# A nanobody at the surface of a pentapeptide repeat-containing protein

The starting design was a nanobody that sat with its three binding loops, CDR1 to CDR3, and part of its framework against the target, a pentapeptide repeat-containing protein. All structures here were computed, and every reported change in binding came from a calculation rather than an experiment.

Target sequence: MEKAPLSIKFPLSEQKGADYSDIDRIHLRKIAETSKVISPQEFQSILKNHQKFLKLDGGGGQWQTMNINGIILGIYLSKQSIPGQAILNNLQLDNLTLTGKFLPYANLVGILAENCDWNKVNLNHSLITDAMCQGTSFMGASCIGTDFSRSDLRRCSFRDANLKYADFENCNLEDADFTGARLEHARFPGAILKNVTY

Starting nanobody: QVKLEESGGGLVQAGGSLRLSCAASGRTSRILLMGWFRQTPGKERELVAAILWSDGGTHYADSVKGRFTISRDNAKSTVYLQMNSLKPEDTAVYYCAAVLRGDFLSYWGPGTQVTVSS

Computed backbone of the complex, before any changes:
């Protein structure tokens, strides 16, 4: 049981006093009030810096990488802040093209990205919590180890997406489509799974 | 956020064994991977072993293969490093690390000293 965003639910011992629709509405209003838009040029600069961040010799930190069961995993060795990481938190992203972009290890907390085409995006190991992504397509996307917790993902398509190790804790996934998705070790505690296709 | 605390270090003769433990607390349900690194003065931390939390897949540095075994107990949110056939060159501070789903910053314990005397 916890305070939750639009993905809430829940009834963990279910159903105390608060009307969950009211909580969803309040949370949604807060997201809309705080979202910012960035230009495509600013976005391209963020992507460029992110690529530097991902390299061992150019991003201001070191990665220890390894391959376990076919999954490439990184442990970032620097004890300090992470220069160059894509920080897109609290942004409205529906004016931008993310289809096919390579954005592993990115920070997308609290984004507004409804009805977007994010097909084939790579968001492996990214943080996408408390996000509002209703109707967005992740068809063919790679979201290995991605944390979607507490996000509104109603009507999203995850068709053929790689979601191994992804975390959907407390997400609203009503009407989401997981047909063909790879879900090994994905987590769904507290998620709303009404009318989910798989 | 997770907090890590190592235990089990100490002094041991070459050829001996030690077992390190690292207990995680906090948001442990989100752990993706835990591992062990070691560091000697004046050198960078080097990977020793790592374990993928949910399925138990492992990775070992070449220098410890066959001598060290990493394991975990998910119910106790604890990772272990069984160190056998210890050599003086294994002397180091051993650090536990954890990586959470969606979070690339590693969480580190304060470290535990392992000293292998000849």
């Amino acid at each position: 049981m916890e305070k939750a965003p639009l993905s809430i639910k829940f009834p963990l011992s279910e159903q105390k006093g608060a009307d969950y629709s009211d909580i969803d509405r309040i949370h949604l209003r807060k997201i809309a009030e705080t979202s910012k838009v960035i230009s495509p040029q600013e976005f391209q600069s963020i992507l460029k810096n992110h690529q530097k961040f991902l390299k061992l010799d150019g991003g201001g930190g070191q990665w220890q990488t390894m391959n376990i069961n076919g999954i490439i995993l990184g442990i970032y060795l620097s004890k300090q802040s992470i220069p160059g990481q894509a920080i897109l938190n609290n942004l409205q992203l529906d004016n931008l093209t993310l289809t096919g972009k390579f954005l592993p290890y990115a920070n997308l907390v609290g984004i507004l990205a409804e009805n977007c085409d994010w097909n084939k995006v790579n968001l492996n190991h990214s943080l996408i919590t408390d996000a509002m992504c209703q109707g967005t397509s992740f068809m063919g996307a790679s979201c290995i180890g991605t944390d979607f917790s507490r996000s509104d993902l109603r009507r999203c398509s995850f068709r053929d997406a790689n979601l191994k190790y992804a975390d959907f804790e407390n997400c609203n996934l009503e009407d989401a489509d997981f047909t063909g998705a790879r879900l090994e070790h994905a987590r769904f505690p507290g998620a709303i799974l009404k009318n989910v296709t798989y | 956020q997770v907090k890590l605390e190592e235990s089990g270090g100490g002094l041991v003769q070459a050829g001996g064994s030690l077992r390190l433990s690292c207990a995680a607390s906090g948001r442990t349900s989100r752990i993706l991977l835990m591992g062990w690194f070691r560091q000697t003065p004046g050198k960078e931390r080097e990977l020793v072993a790592a374990i993928l939390w949910s399925d138990g897949g492992t990775h070992y540095a070449d220098s410890v293969k066959g001598r060290f075994t990493i394991s975990r107990d998910n119910a106790k949110s604890t990772v272990y490093l069984q160190m056998n056939s210890l050599k003086p060159e294994d002397t180091a501070v051993y650090y536990c690390a954890a990586v959470l789903r969606g979070d690339f910053l590693s969480y580190w314990g304060p470290g535990t000293q392992v000293t292998v005397s000849s």

Residues are numbered sequentially along each chain, not by an antibody scheme.

The binder's Leu32, Leu33, Phe37, Leu47, Leu52 and Val99 covered hydrophobic target strands bearing Met66, Ile68, Leu73 and Ile75. Its Arg30 reached a cluster of acidic residues in the target's loops. In CDR3, Arg101 hydrogen-bonded to the target's backbone, while Phe104 nestled among the target's Phe53, Trp63, Tyr76, Ile82, Gln85 and Tyr105.

Each design below made one swap in the current lead, the best design up to that point.

## CDR1 and the acidic cluster

With arginine 30 to tyrosine, the binder was predicted to rank far below the current lead, still the starting design. Arg30 had formed salt bridges with the target's Asp147, Asp167 and Glu169 and a hydrogen bond with its Ser149, despite lying near the target's positively charged Arg150 and Arg187. The tyrosine design could not be placed reliably, probably because a neutral ring cannot balance the clustered negative charge.

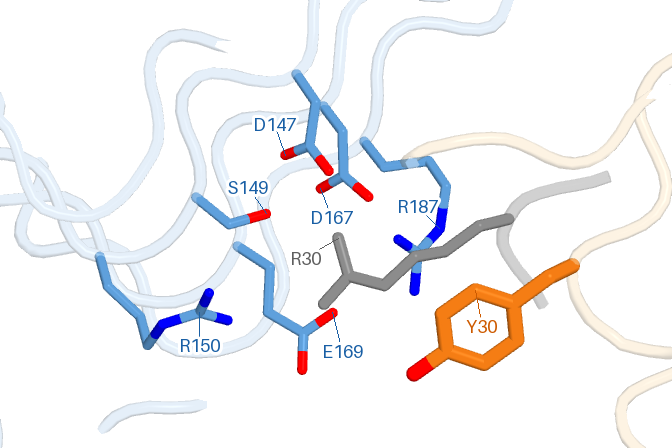
Arginine 30 to tyrosine, with the old side chain in gray, the new one in orange and target residues, including Asp147, Asp167 and Glu169, in blue. In every panel, a dashed line is a polar contact in that particular model; some don't hold up in repeat predictions, and the text doesn't count them.

## CDR2 and CDR3 along the target's strands

The computed outcome for glycine 57 to phenylalanine was a large loss against the current lead. This CDR2 glycine had only grazed the target's Ile68 and Asn69, and the new design had no dependable binding arrangement. Glycine takes little room and allows unusual backbone angles, either of which may have mattered.

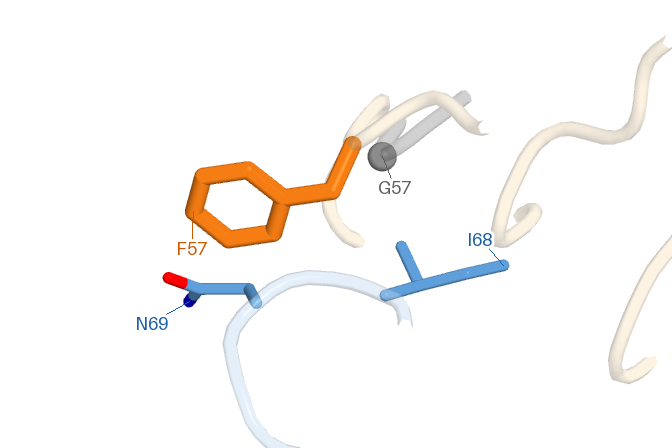
Glycine 57 to phenylalanine, beside the target's Ile68 and Asn69.

Serine 106 to aspartate, in CDR3, was classed as strongly reducing predicted affinity. The serine had hydrogen-bonded to the backbone of the target's Tyr76; with aspartate, the binder's position became uncertain. A negative charge was plausibly costly so close to a hydrophobic strand.

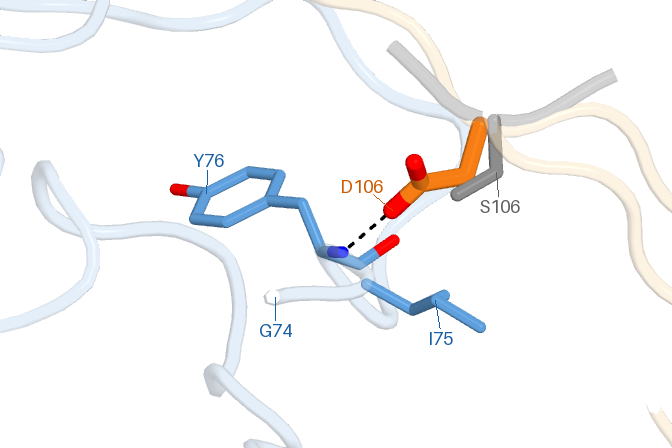
Serine 106 to aspartate, with the target's Gly74, Ile75 and Tyr76.

The modelled effect of glycine 57 to leucine was strongly negative. Light contact with the target's Ile68 and Asn69 again gave way to an unreliable model. Since aliphatic and aromatic replacements fared alike, the loop may have needed glycine's small size or flexibility.

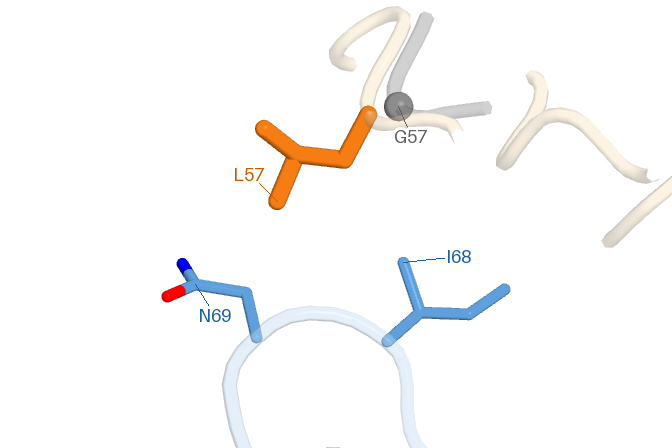
Glycine 57 to leucine, near the target's Ile68 and Asn69.

With alanine 50 to tyrosine, the design was expected to bind far less well than the current lead. The CDR2 alanine had rested against the target's Met66. Tyrosine kept that contact, reached the target's Ile68 and hydrogen-bonded to the backbone of its Asn67, but the nanobody sat differently. The ring probably did not fit the original arrangement, a reminder that added local contacts need not improve a whole interface.

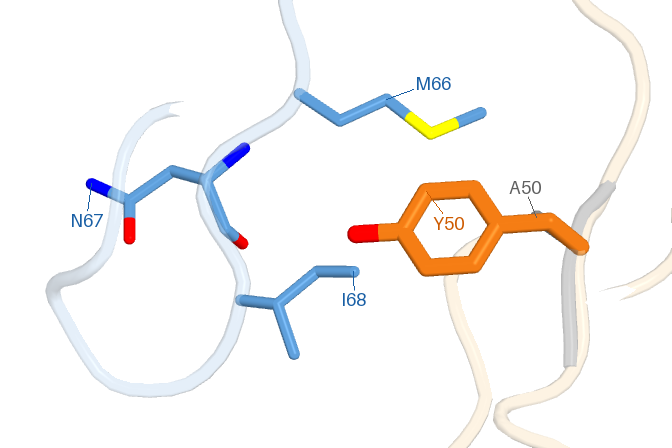
Alanine 50 to tyrosine, with the old binder laid onto the new pose and the target's Met66, Asn67 and Ile68 shown.

For leucine 52 to threonine, the predicted outcome was a heavy loss. This CDR2 leucine had lain against the target's Ile68 and Leu73, and no trustworthy placement emerged without it. Shorter and more polar, threonine presumably fitted that greasy surface poorly.

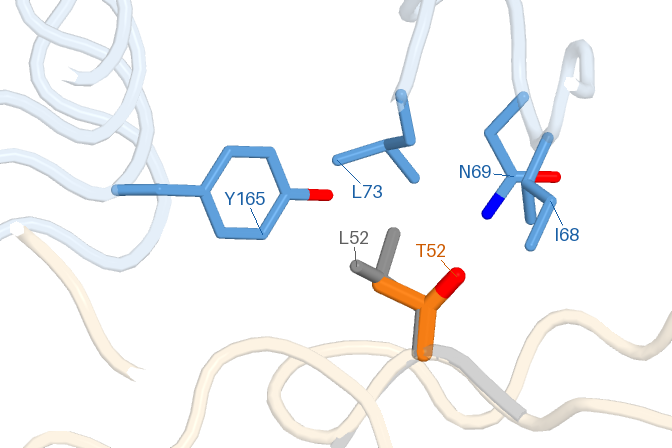
Leucine 52 to threonine, laid onto the earlier design's pose, with the target's Ile68, Asn69, Leu73 and Tyr165.

## CDR1 and CDR3 among the target's loops

Serine 29 to lysine, in CDR1, came out as affinity-reducing in the calculation. Serine had brushed the target's Arg187, whereas lysine found no lasting partner, and the binder shifted. Its Phe104 gained contact with the target's Ala106, Asn107 and Leu127, but its Arg30 lost the salt bridge to Asp167 and the hydrogen bond to Ser149. Another positive charge near Arg187 may have disturbed the fit.

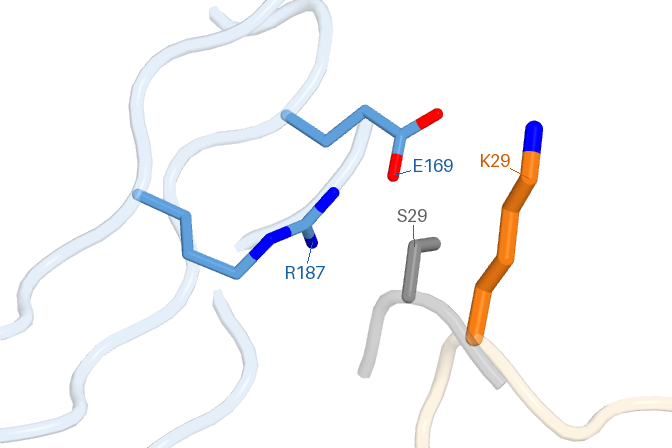
Serine 29 to lysine, with the target's Glu169 and Arg187.

The predicted effect of arginine 101 to tyrosine was sharply negative. Arginine had hydrogen-bonded to the backbone of the target's Tyr165 and His185 while lying along its Asp167 and Arg187. The tyrosine design had no well-defined position, perhaps because a rigid ring could not reproduce those bonds.

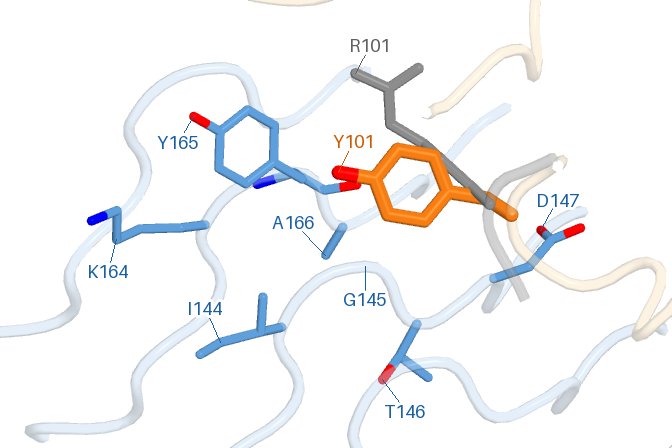
Arginine 101 to tyrosine, laid onto the earlier design's pose, with target residues including Gly145, Asp147 and Tyr165.

With aspartate 103 to alanine, the binder was predicted to rank above the current lead, and it took over that role. The CDR3 aspartate had only skimmed the target's His125. Alanine lightly met both His125 and the target's Tyr105, and the binder's Arg101 gained packing against Tyr165. These small changes hardly explain the result, though removing a charge with no partner may have helped.

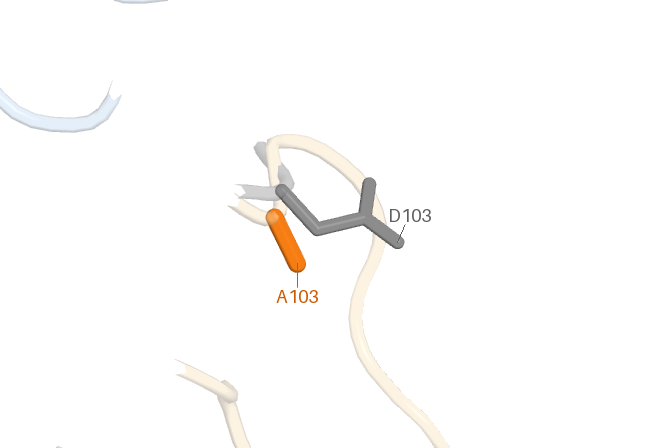
Aspartate 103 to alanine, with no target residue close enough to be drawn.

Against this new lead, the computed outcome for arginine 101 to serine was a large loss. Arginine's backbone hydrogen bonds and packing gave way to faint contacts with target residues such as Asp147, Tyr165 and Asp167. The binder's Arg30 also lost its links to the target's Ser149 and Glu169. Together, serine and tyrosine suggested that position 101 needed arginine's reach and hydrogen-bond donors.

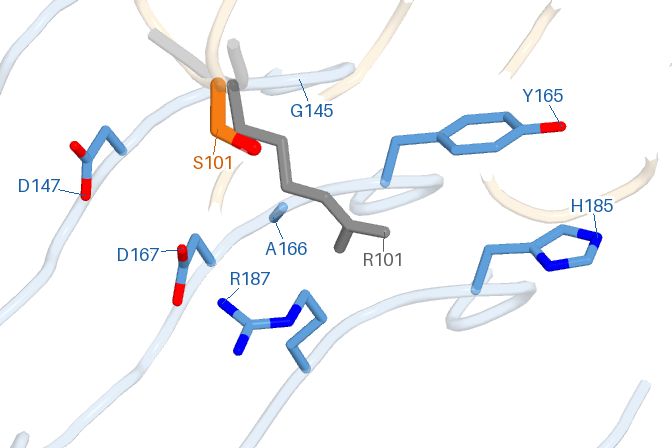
Arginine 101 to serine, with target residues including Tyr165, Asp167, His185 and Arg187.

Arginine 30 to lysine was predicted to enhance affinity, and this design, which retained Ala103, became the current lead. Lysine preserved the bonds to the target's Asp147, Asp167, Glu169 and Ser149, packed against Asp167 and no longer lay close to Arg150. Elsewhere, the binder's Ser54 regained a hydrogen bond to His185, while its Arg101 lost packing against Tyr165. Unlike tyrosine, lysine kept the positive charge, and it may have suffered less repulsion than arginine.

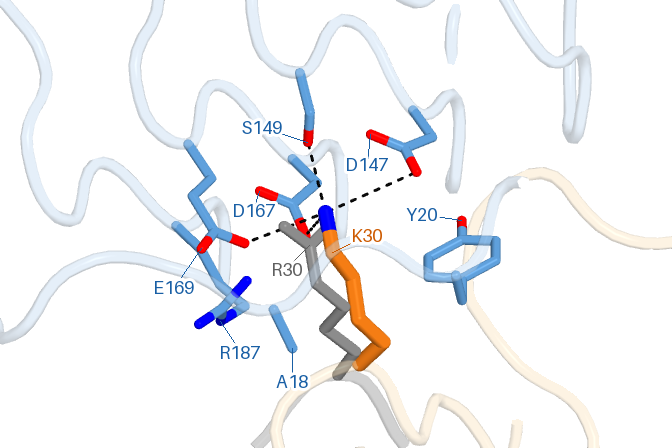
Arginine 30 to lysine, with target residues including Asp147, Ser149, Asp167 and Glu169.

## The hydrophobic face and its edges

The modelled effect of leucine 52 to phenylalanine was strongly negative. The ring kept the target's Ile68 and reached its Asn69, Ile71 and Tyr165, but gave up Leu73. The binder's Leu33 also lost the target's Ile75, and its Phe37 and Leu47 lost Gln64. The extra bulk apparently pried neighbors away; taken with threonine, this suggested that both size and hydrophobicity mattered here.

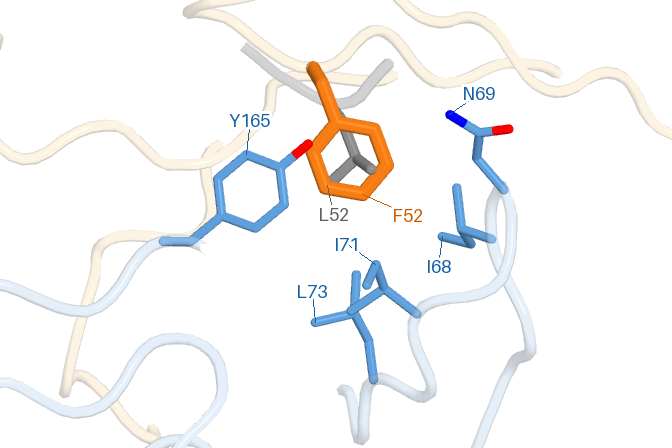
Leucine 52 to phenylalanine, with the target's Ile68, Asn69, Ile71, Leu73 and Tyr165.

With leucine 33 to isoleucine, in CDR1, the design was expected to bind about as well as the current lead, which stayed in place. Isoleucine kept leucine's contact with the target's Ile75 and added Leu73. Either similarly sized hydrophobic side chain seemed to serve.

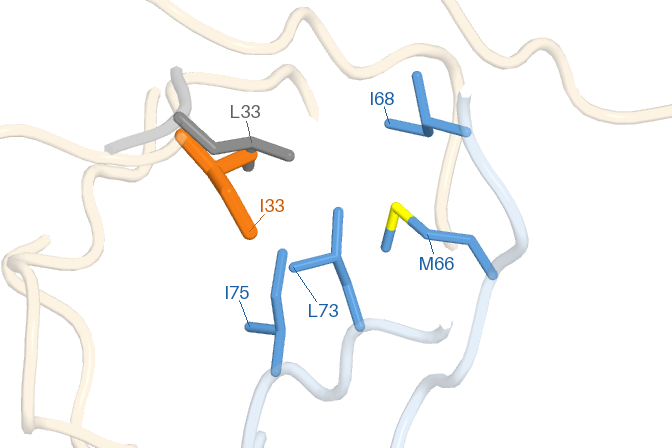
Leucine 33 to isoleucine, with the target's Met66, Ile68, Leu73 and Ile75.

The predicted outcome for leucine 105 to tyrosine, in CDR3, was a wash, and the swap was not kept. In the current lead, leucine had leaned on the target's Tyr76. Tyrosine met the target's Ile82 instead, as did the binder's Phe104, in what looked like an even trade.

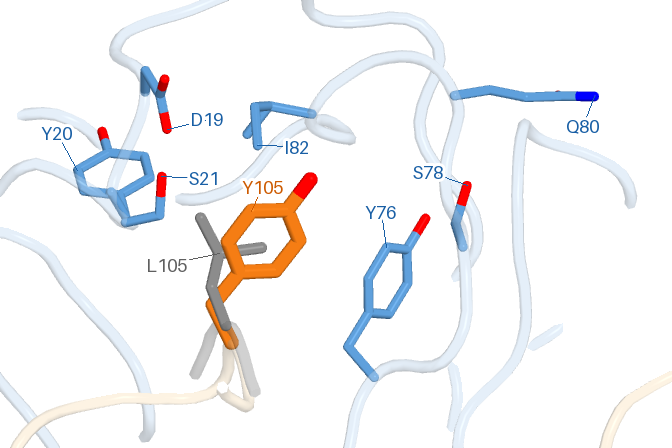
Leucine 105 to tyrosine, with target residues including Tyr76, Ser78 and Ile82.

Serine 106 to proline was classed as raising predicted affinity and was carried forward. In the current lead, the serine made only glancing contact with the target's Ile75 and Tyr76, whereas proline sat snugly against Ile75. The binder's Ser29 gained a hydrogen bond to Arg187, its Arg101 regained packing against Tyr165, and its Leu33 replaced its Ala50 against Met66. A nonpolar ring probably suited this strand where charged aspartate had not, and it may also have stiffened CDR3.

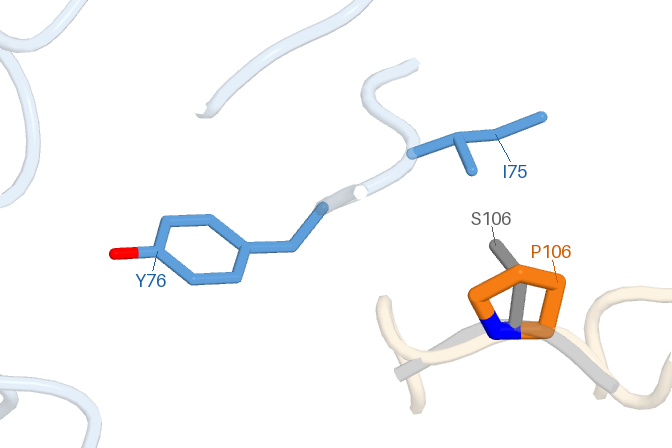
Serine 106 to proline, beside the target's Ile75 and Tyr76.

## The whole interface

The best design combined aspartate 103 to alanine, arginine 30 to lysine and serine 106 to proline. It was predicted to bind far better than the start, with a confidently modelled interface.

Final nanobody: QVKLEESGGGLVQAGGSLRLSCAASGRTSKILLMGWFRQTPGKERELVAAILWSDGGTHYADSVKGRFTISRDNAKSTVYLQMNSLKPEDTAVYYCAAVLRGAFLPYWGPGTQVTVSS

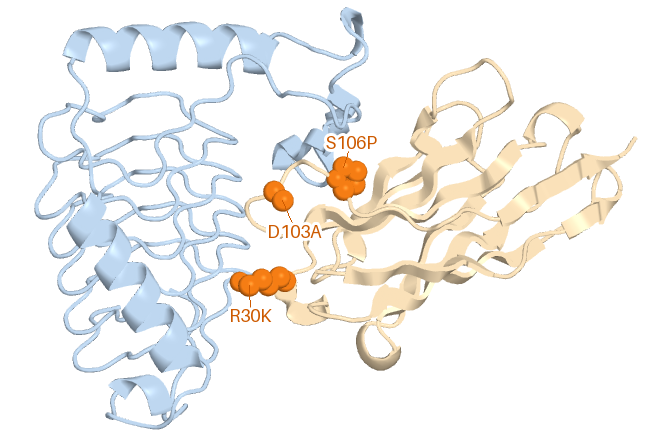
The whole final complex, with the target in pale blue, the binder in pale orange and side chains that differ from the start as orange spheres.

The predictions favored a binder with a positive side chain at position 30 for the target's acidic cluster, lysine more than arginine, and with arginine at 101 to bond to the target's backbone. On the hydrophobic strands they favored leucine at 52 and proline at 106, while alanine was preferred to aspartate at 103. Position 33 accepted leucine or isoleucine, and 105 accepted leucine or tyrosine. The binder's Phe104 and its framework residues Phe37, Leu47 and Trp108 also carried the modelled interface, although no swap tested them.

The changes to avoid, by the same predictions, were bulky side chains at 50 and 57, an aromatic or small polar one at 52 or 101, an uncharged ring at 30, lysine at 29 and negative charge at 106.